Student: A leucine sits right beside two glutamates on a helix of our target, a bacterial aminotransferase class I/II-fold pyridoxal phosphate-dependent enzyme.

The target sequence is: LIGAISTLQSQTSSCPSSISQAAAAAALDGPQDFVRDSVAVYRERRDAALAGLGAVDGLEPIAPDGAFYLYVDCSGLIGLVRPDGRALEDDRDVTMFLLEEAGVAVIQGSAYGRSPFFRISFATDLDTIEQATAAVADAVARLERPAA

The starting minibinder, 70 residues long, is: MSENQRMLEAFIKYIEKERGKLSKEDRKTVKRFAKLMDKLDKPLYFVFADPDDGLEILKQMREVVERKQQ

Predicted structure:
């Protein structure tokens, strides 16, 4: 659970300033190298996920409020057609498409009352994030607009 | 053991720790999904922190496996 690190809550996405992160670092008594490294790792992974997903036509990731996952607006993919002829009619169809064709497991926003979105964790190493977002981009590039 | 299989074994362990034993059929679904993705040469890239997300991903895997059994 990220709760202990994010207990300082001022690090949430609704508080995007560097002041919030400096306050979080200052509040910890433990080794300062550990605190600094954890924040830097979080930012690096966050930024990589935002950049990789943001570069995909039809996706608009939302900067997180300190959590280890992103909400991604996928309305731009709704209505597009997979190479096998199946249309993406809702965010669950998008999640099924991403799992099947990109190997990326995400959670549809309809499962938690926010459509058409999905949620993706970036609590993994940078190489995995970069490979996953590249796989998403490659899969999305194969989608086509519906015929007339 | 492939990386996909290793990842999905960790997936099973995590869900079972948090939500109790998966049915024999659910465990089989996860293993079949891993083999399917290996056969298609599609690496899996997922991490999740919430066990309810894990249960939803399991439903997704079942749907993929069932569609591909065609």

How does the binder meet that leucine and its surroundings?

Tutor: All the structures and binding effects here are computed predictions, not laboratory measurements. That leucine is target Leu99, and Phe33 of the binder's second helix rests on it. A binder loop runs along target Gly103 to Ala105, while the third helix covers target Met96 and Ile107 and forms salt bridges around them. This design is our first reference, the best so far against which a change is judged.

Student: Is binder Arg67 to Asn beneficial, detrimental or neutral?

Tutor: Detrimental, by prediction. On the third helix, Arg67 pairs with target Glu100 and lies against target Arg86, despite their like charges. Asn only grazes Glu100, and binder Gln60 loses its hydrogen bond to target Gln108. The salt bridge seems worth the nearby repulsion.

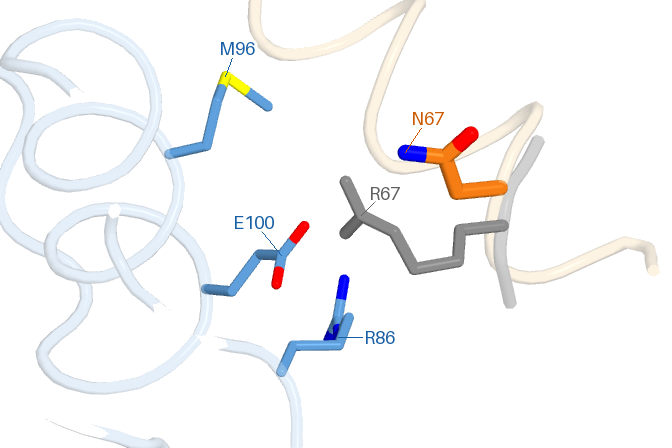
Arg67 to Asn, with the old side chain in gray, the new in orange, and target Arg86, Met96 and Glu100 in blue. Only one of the repeated predictions is pictured each time, with dashes for its possible hydrogen bonds; the discussion ignores those that don't recur across predictions.

Student: Is binding better after binder Leu44 to Lys, or not?

Tutor: No, it's predicted to be worse. Leu44, in the loop, lies against target Gly103, whereas Lys only brushes Gly103 and Thr128. Binder Tyr45 and Val47 also lose some packing, so a nonpolar side chain here may help seat the loop.

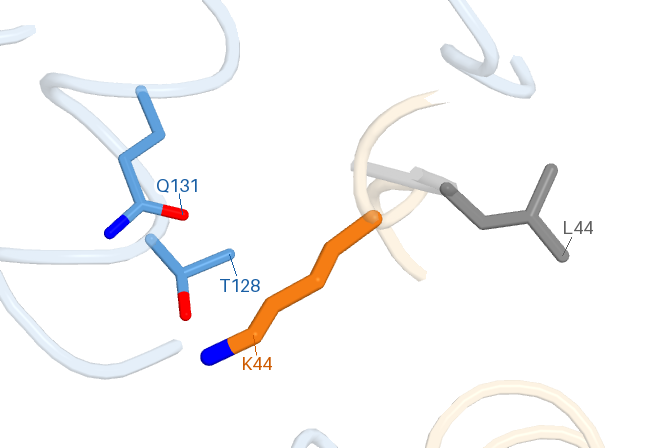
Leu44 to Lys near target Thr128 and Gln131, with the old binder laid onto the new pose.

Student: Could binder Phe33 to Trp weaken the interaction?

Tutor: Yes, it's expected to weaken it greatly. Trp still covers target Leu99 and reaches Glu100 too, but the binder shifts, with its Leu44 leaving target Gly103 and its Val47 trading target Thr124 for Ile120. The larger ring may fit only at the loop's expense.

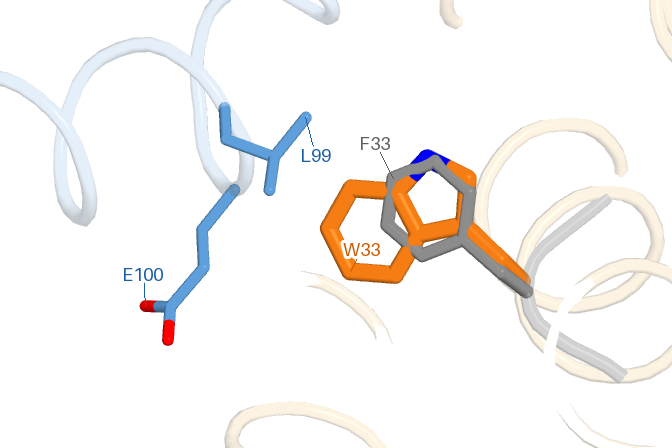
Phe33 to Trp beside target Leu99 and Glu100, with the old binder overlaid on the new pose.

Student: Which label suits binder Arg67 to Pro: beneficial, detrimental or neutral?

Tutor: Strongly detrimental, in the prediction. The bridge to target Glu100 goes, Pro makes no lasting contact, and binder Glu56 and Gln60 lose their hydrogen bonds to target Gln108. Proline also lacks the backbone NH a helix uses, which may be why it costs more than Asn.

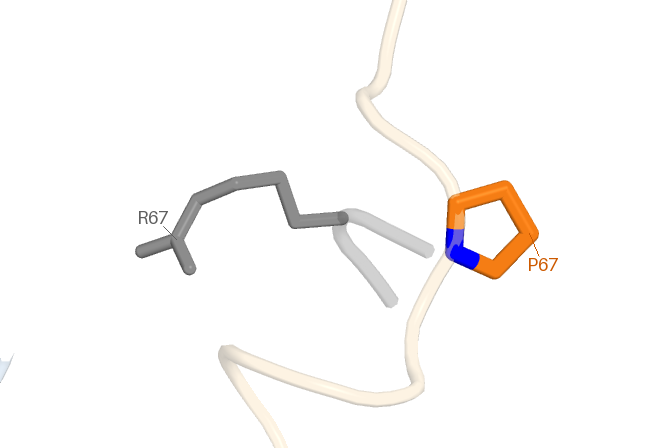
Arg67 to Pro, with the old binder laid onto the new pose and no target residue close enough to draw.

Student: Does binder Leu40 to Arg make binding better, or not?

Tutor: Better, yes, as modelled. Leu40, on the second helix, has no steady partner on the target. Arg forms a salt bridge with target Glu101 and a hydrogen bond to the backbone of Glu100. A polar side chain plausibly suits this acidic edge better than leucine. The Arg40 design becomes the reference.

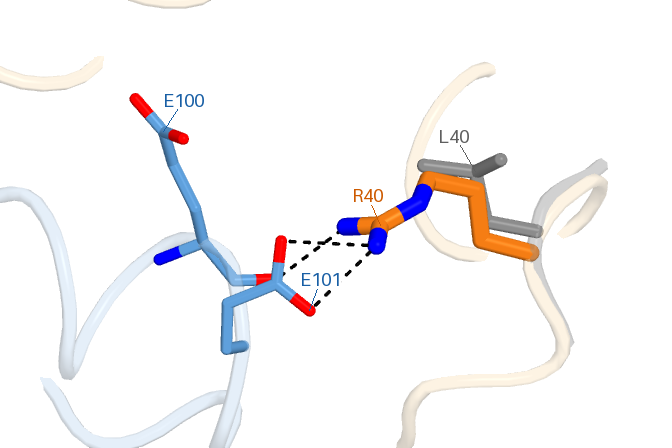
Leu40 to Arg beside target Glu100 and Glu101, with the old binder overlaid on the new pose.

Student: Could binder Tyr45 to Met loosen the hold on the target?

Tutor: Yes, the prediction is weaker binding. Met keeps the loop's backbone hydrogen bond to target Gly103 and adds one to Ala105. It still meets target Gln131 and Ala132 but loses Val104, and binder Arg40 loses its backbone partner. The broad ring probably fills this surface better.

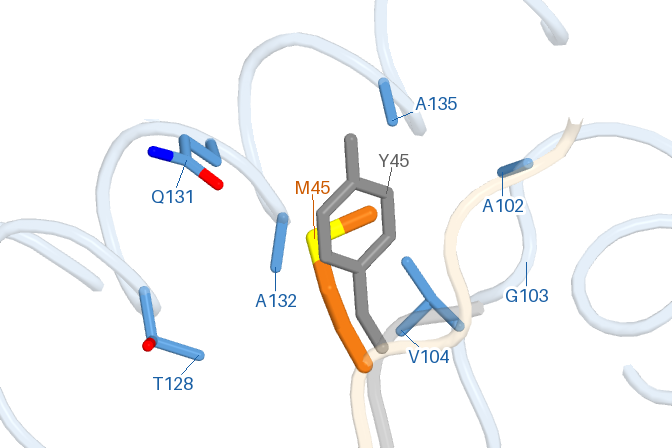
Tyr45 to Met among target Gly103, Val104, Gln131 and Ala132.

Student: Would you call binder Asp53 to Leu beneficial, detrimental or neutral?

Tutor: Detrimental, as computed. From the third helix, Asp53 bridges to target Arg119, hydrogen-bonds to Tyr69 and touches Ile107. Leu retains only the Ile107 contact, and the helix's hydrogen bonds to target Gln108 go too. This spot appears to favor a carboxylate.

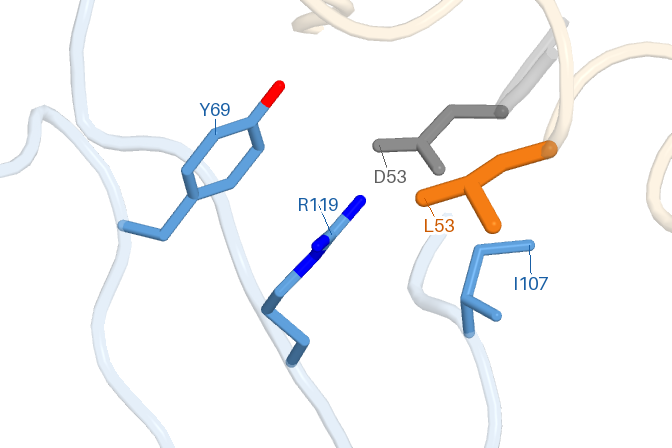
Asp53 to Leu with target Tyr69, Ile107 and Arg119.

Student: Is binding better after binder Ala49 to Gln, or not?

Tutor: Yes, it's predicted to be better. In the loop, Ala skims target Phe68, Tyr69 and Ser121, and Gln just as lightly skims Phe68, Tyr69 and Ala123. As the pose shifts, binder Phe46 gains target Leu99 and binder Val47 swaps target Ile120 for Ala123, but binder Ile57 leaves target Ile107. These trades don't clearly explain the gain. Gln49 joins Arg40 in the reference.

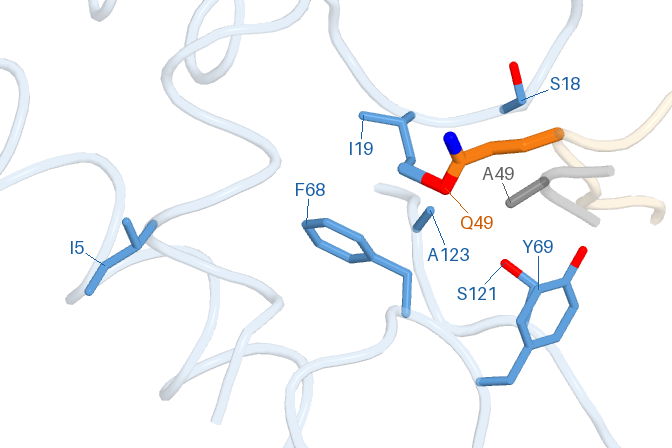
Ala49 to Gln near target Phe68, Tyr69, Ser121 and Ala123.

Student: Might binder Glu56 to Leu weaken the interaction?

Tutor: Unlikely; predicted binding stays similar. Glu56, on the third helix, rests on target Ile107 and hydrogen-bonds to Gln108, while Leu only grazes Ile107 and Ala111. Binder Ile57 regains target Ile107, which may compensate. The reference keeps Glu.

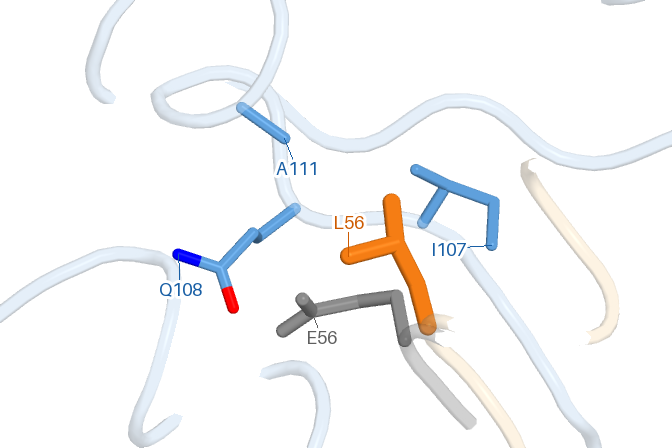
Glu56 to Leu beside target Ile107, Gln108 and Ala111.

Student: Choose a label for binder Met61 to Glu: beneficial, detrimental or neutral.

Tutor: Detrimental, by a large predicted margin. Met61, also on the third helix, only brushes target Leu99, and Glu brushes Met96 and Leu99. Yet the pose moves, and binder Arg67 loses its bridge to target Glu100. A charge may be costly in such nonpolar surroundings.

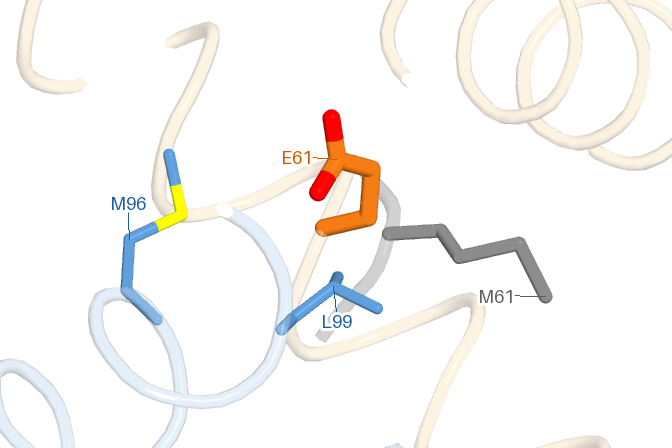
Met61 to Glu near target Met96 and Leu99, with the old binder laid onto the new pose.

Student: Does binding improve with binder Asp50 to Leu, or not?

Tutor: No, it's modelled as worse. This loop position exchanges a faint contact with target Tyr69 for one with Arg119. Elsewhere some contacts form, but binder Phe46 leaves target Leu99, and binder Val47 leaves target Ala123 and Thr124. The contacts give no clear cause in this round.

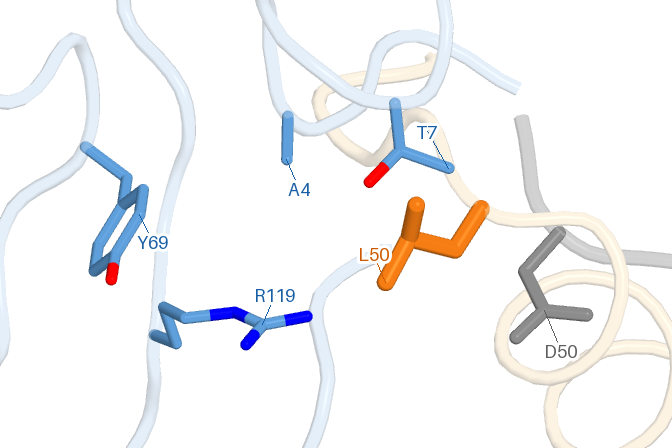
Asp50 to Leu with target Ala4, Thr7, Tyr69 and Arg119.

Student: Could binder Met37 to Leu weaken binding?

Tutor: Yes, the predicted loss is large. From the second helix, Met37 lightly touches target Leu99, Glu100 and Gly103, while Leu grazes only Leu99. The loop gains backbone hydrogen bonds, but binder Lys42 loses its bridge to target Glu101, and binder Phe46 leaves target Leu99. Perhaps flexible Met fits where branched Leu cannot, though the contacts hardly explain so big a drop.

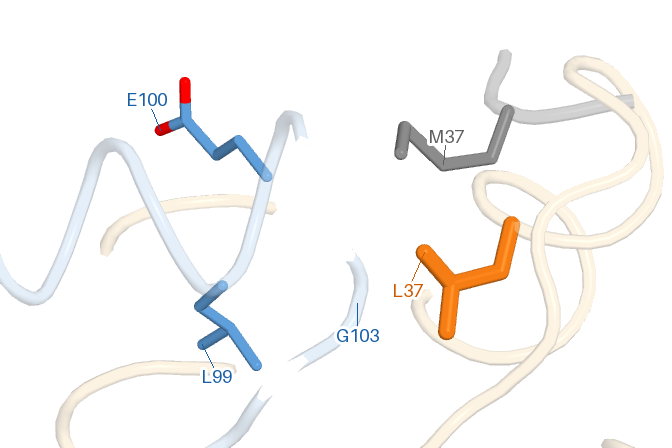
Met37 to Leu beside target Leu99, Glu100 and Gly103.

Student: Is binder Met61 to Pro beneficial, detrimental or neutral?

Tutor: Severely detrimental, by prediction. Met's light touch on target Leu99 has nothing to be compared with, because this variant can't be placed reliably on the target. Proline probably disrupts the third helix, which carries much of the interface.

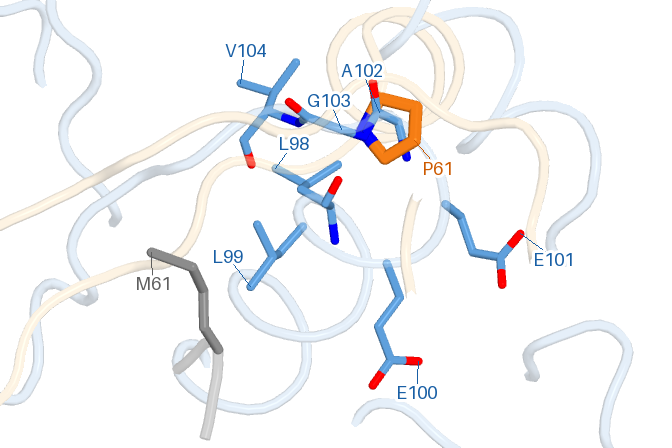
Met61 to Pro, with the variant laid onto the earlier design's pose beside target Leu98 through Val104.

Student: Is binding better with binder Phe33 to Gln, or not?

Tutor: No, it's computed to be far worse. Gln scarcely reaches target Leu99, where Phe sits snugly, and binder Phe46 loses that leucine as well. Together with the Trp round, this suggests the position needs both nonpolar character and a particular size.

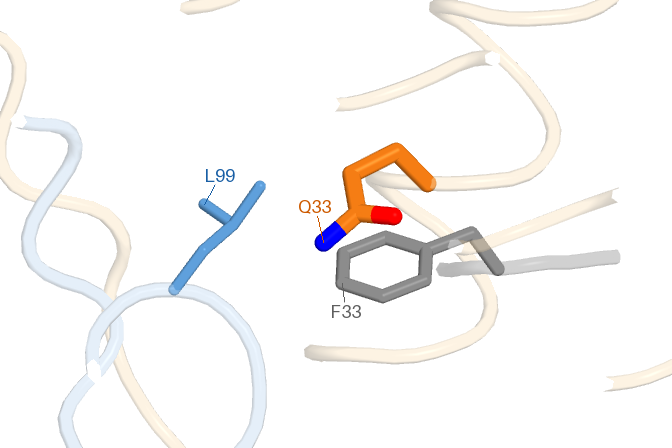
Phe33 to Gln next to target Leu99.

Student: Could binder Arg40 to Glu weaken the interaction?

Tutor: Unlikely; it's expected to stay similar. Glu gives up the bridge to target Glu101 and the bond to Glu100's backbone, though binder Glu56 gains a bridge to target Arg92. So the earlier gain may owe more to replacing leucine with something polar than to arginine's own contacts. The reference keeps Arg.

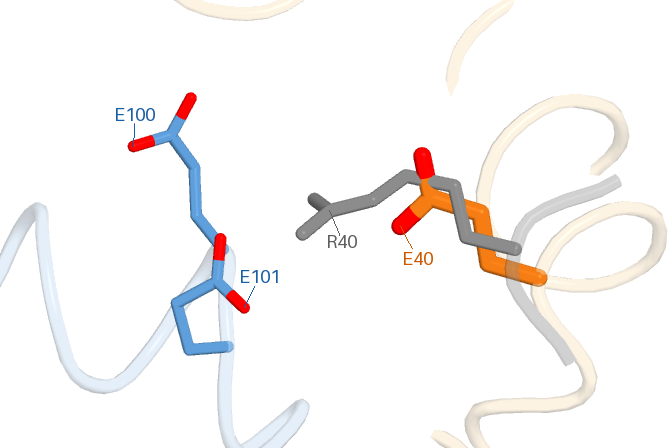
Arg40 to Glu beside target Glu100 and Glu101.

Student: How would you label binder Phe11 to Tyr: beneficial, detrimental or neutral?

Tutor: Neutral, as modelled. Neither ring makes lasting contact with the target from this spot on the first helix, so the added hydroxyl presumably has little to do. Phe stays.

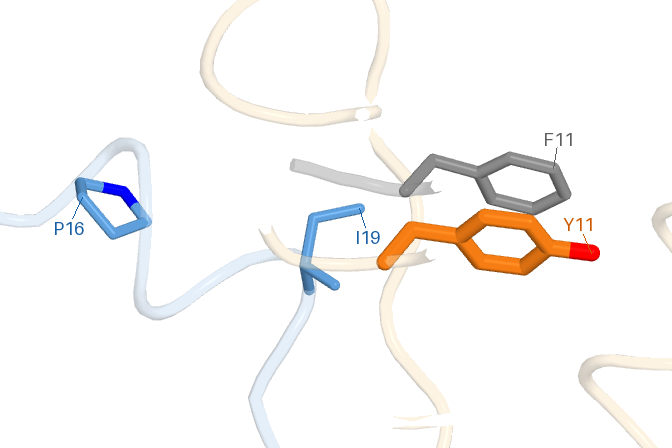
Phe11 to Tyr with target Pro16 and Ile19.

Student: Is binding better after binder Val64 to Ile, or not?

Tutor: Better, yes, in the prediction. Val64, on the third helix, rests only on target Glu100, while Ile also reaches Met96 and Leu99. Its extra carbon plausibly fills out that nonpolar patch. The loop also gains backbone hydrogen bonds to target Ala105 and Ser121, while giving up some side-chain contacts. Ile64 enters the reference.

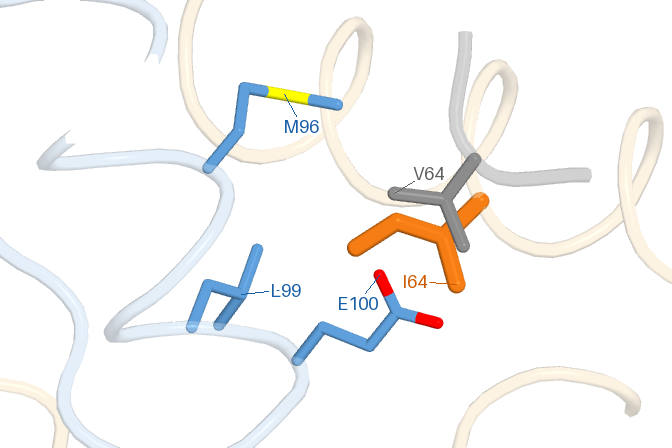
Val64 to Ile against target Met96, Leu99 and Glu100.

Student: Which design is best overall?

Tutor: The one combining Leu40 to Arg, Ala49 to Gln and Val64 to Ile. It's predicted to bind far better than the start, with a confidently modelled interface.

Its sequence is: MSENQRMLEAFIKYIEKERGKLSKEDRKTVKRFAKLMDKRDKPLYFVFQDPDDGLEILKQMREIVERKQQ

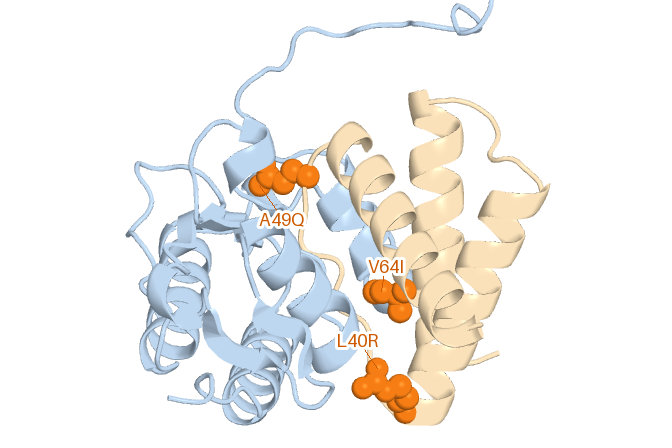
The whole final complex, with the target in pale blue, the binder in pale orange, and binder Arg40, Gln49 and Ile64 as orange spheres.

Student: So what does this target want from a binder?

Tutor: The predictions favor closely fitted nonpolar side chains around target Met96 and Leu99: on the binder, Phe at 33, Ile at 64, and Met at 37 and 61, however light the methionines' contacts look. They favor a loop that pairs its backbone with target Gly103, Ala105 and Ser121, with binder Leu44 and the ring of Tyr45 alongside. Around that core, they favor binder Asp53 facing target Arg119 and binder Arg67 facing target Glu100, plus Gln at binder position 49 and a charged residue of either sign at 40.

They disfavor proline in the third helix, a bulkier or polar residue at 33, Lys at 44, Glu at 61, and Leu at 37, 50 or 53. Added contacts alone are a poor guide, since several variants gain some and are still predicted to bind worse.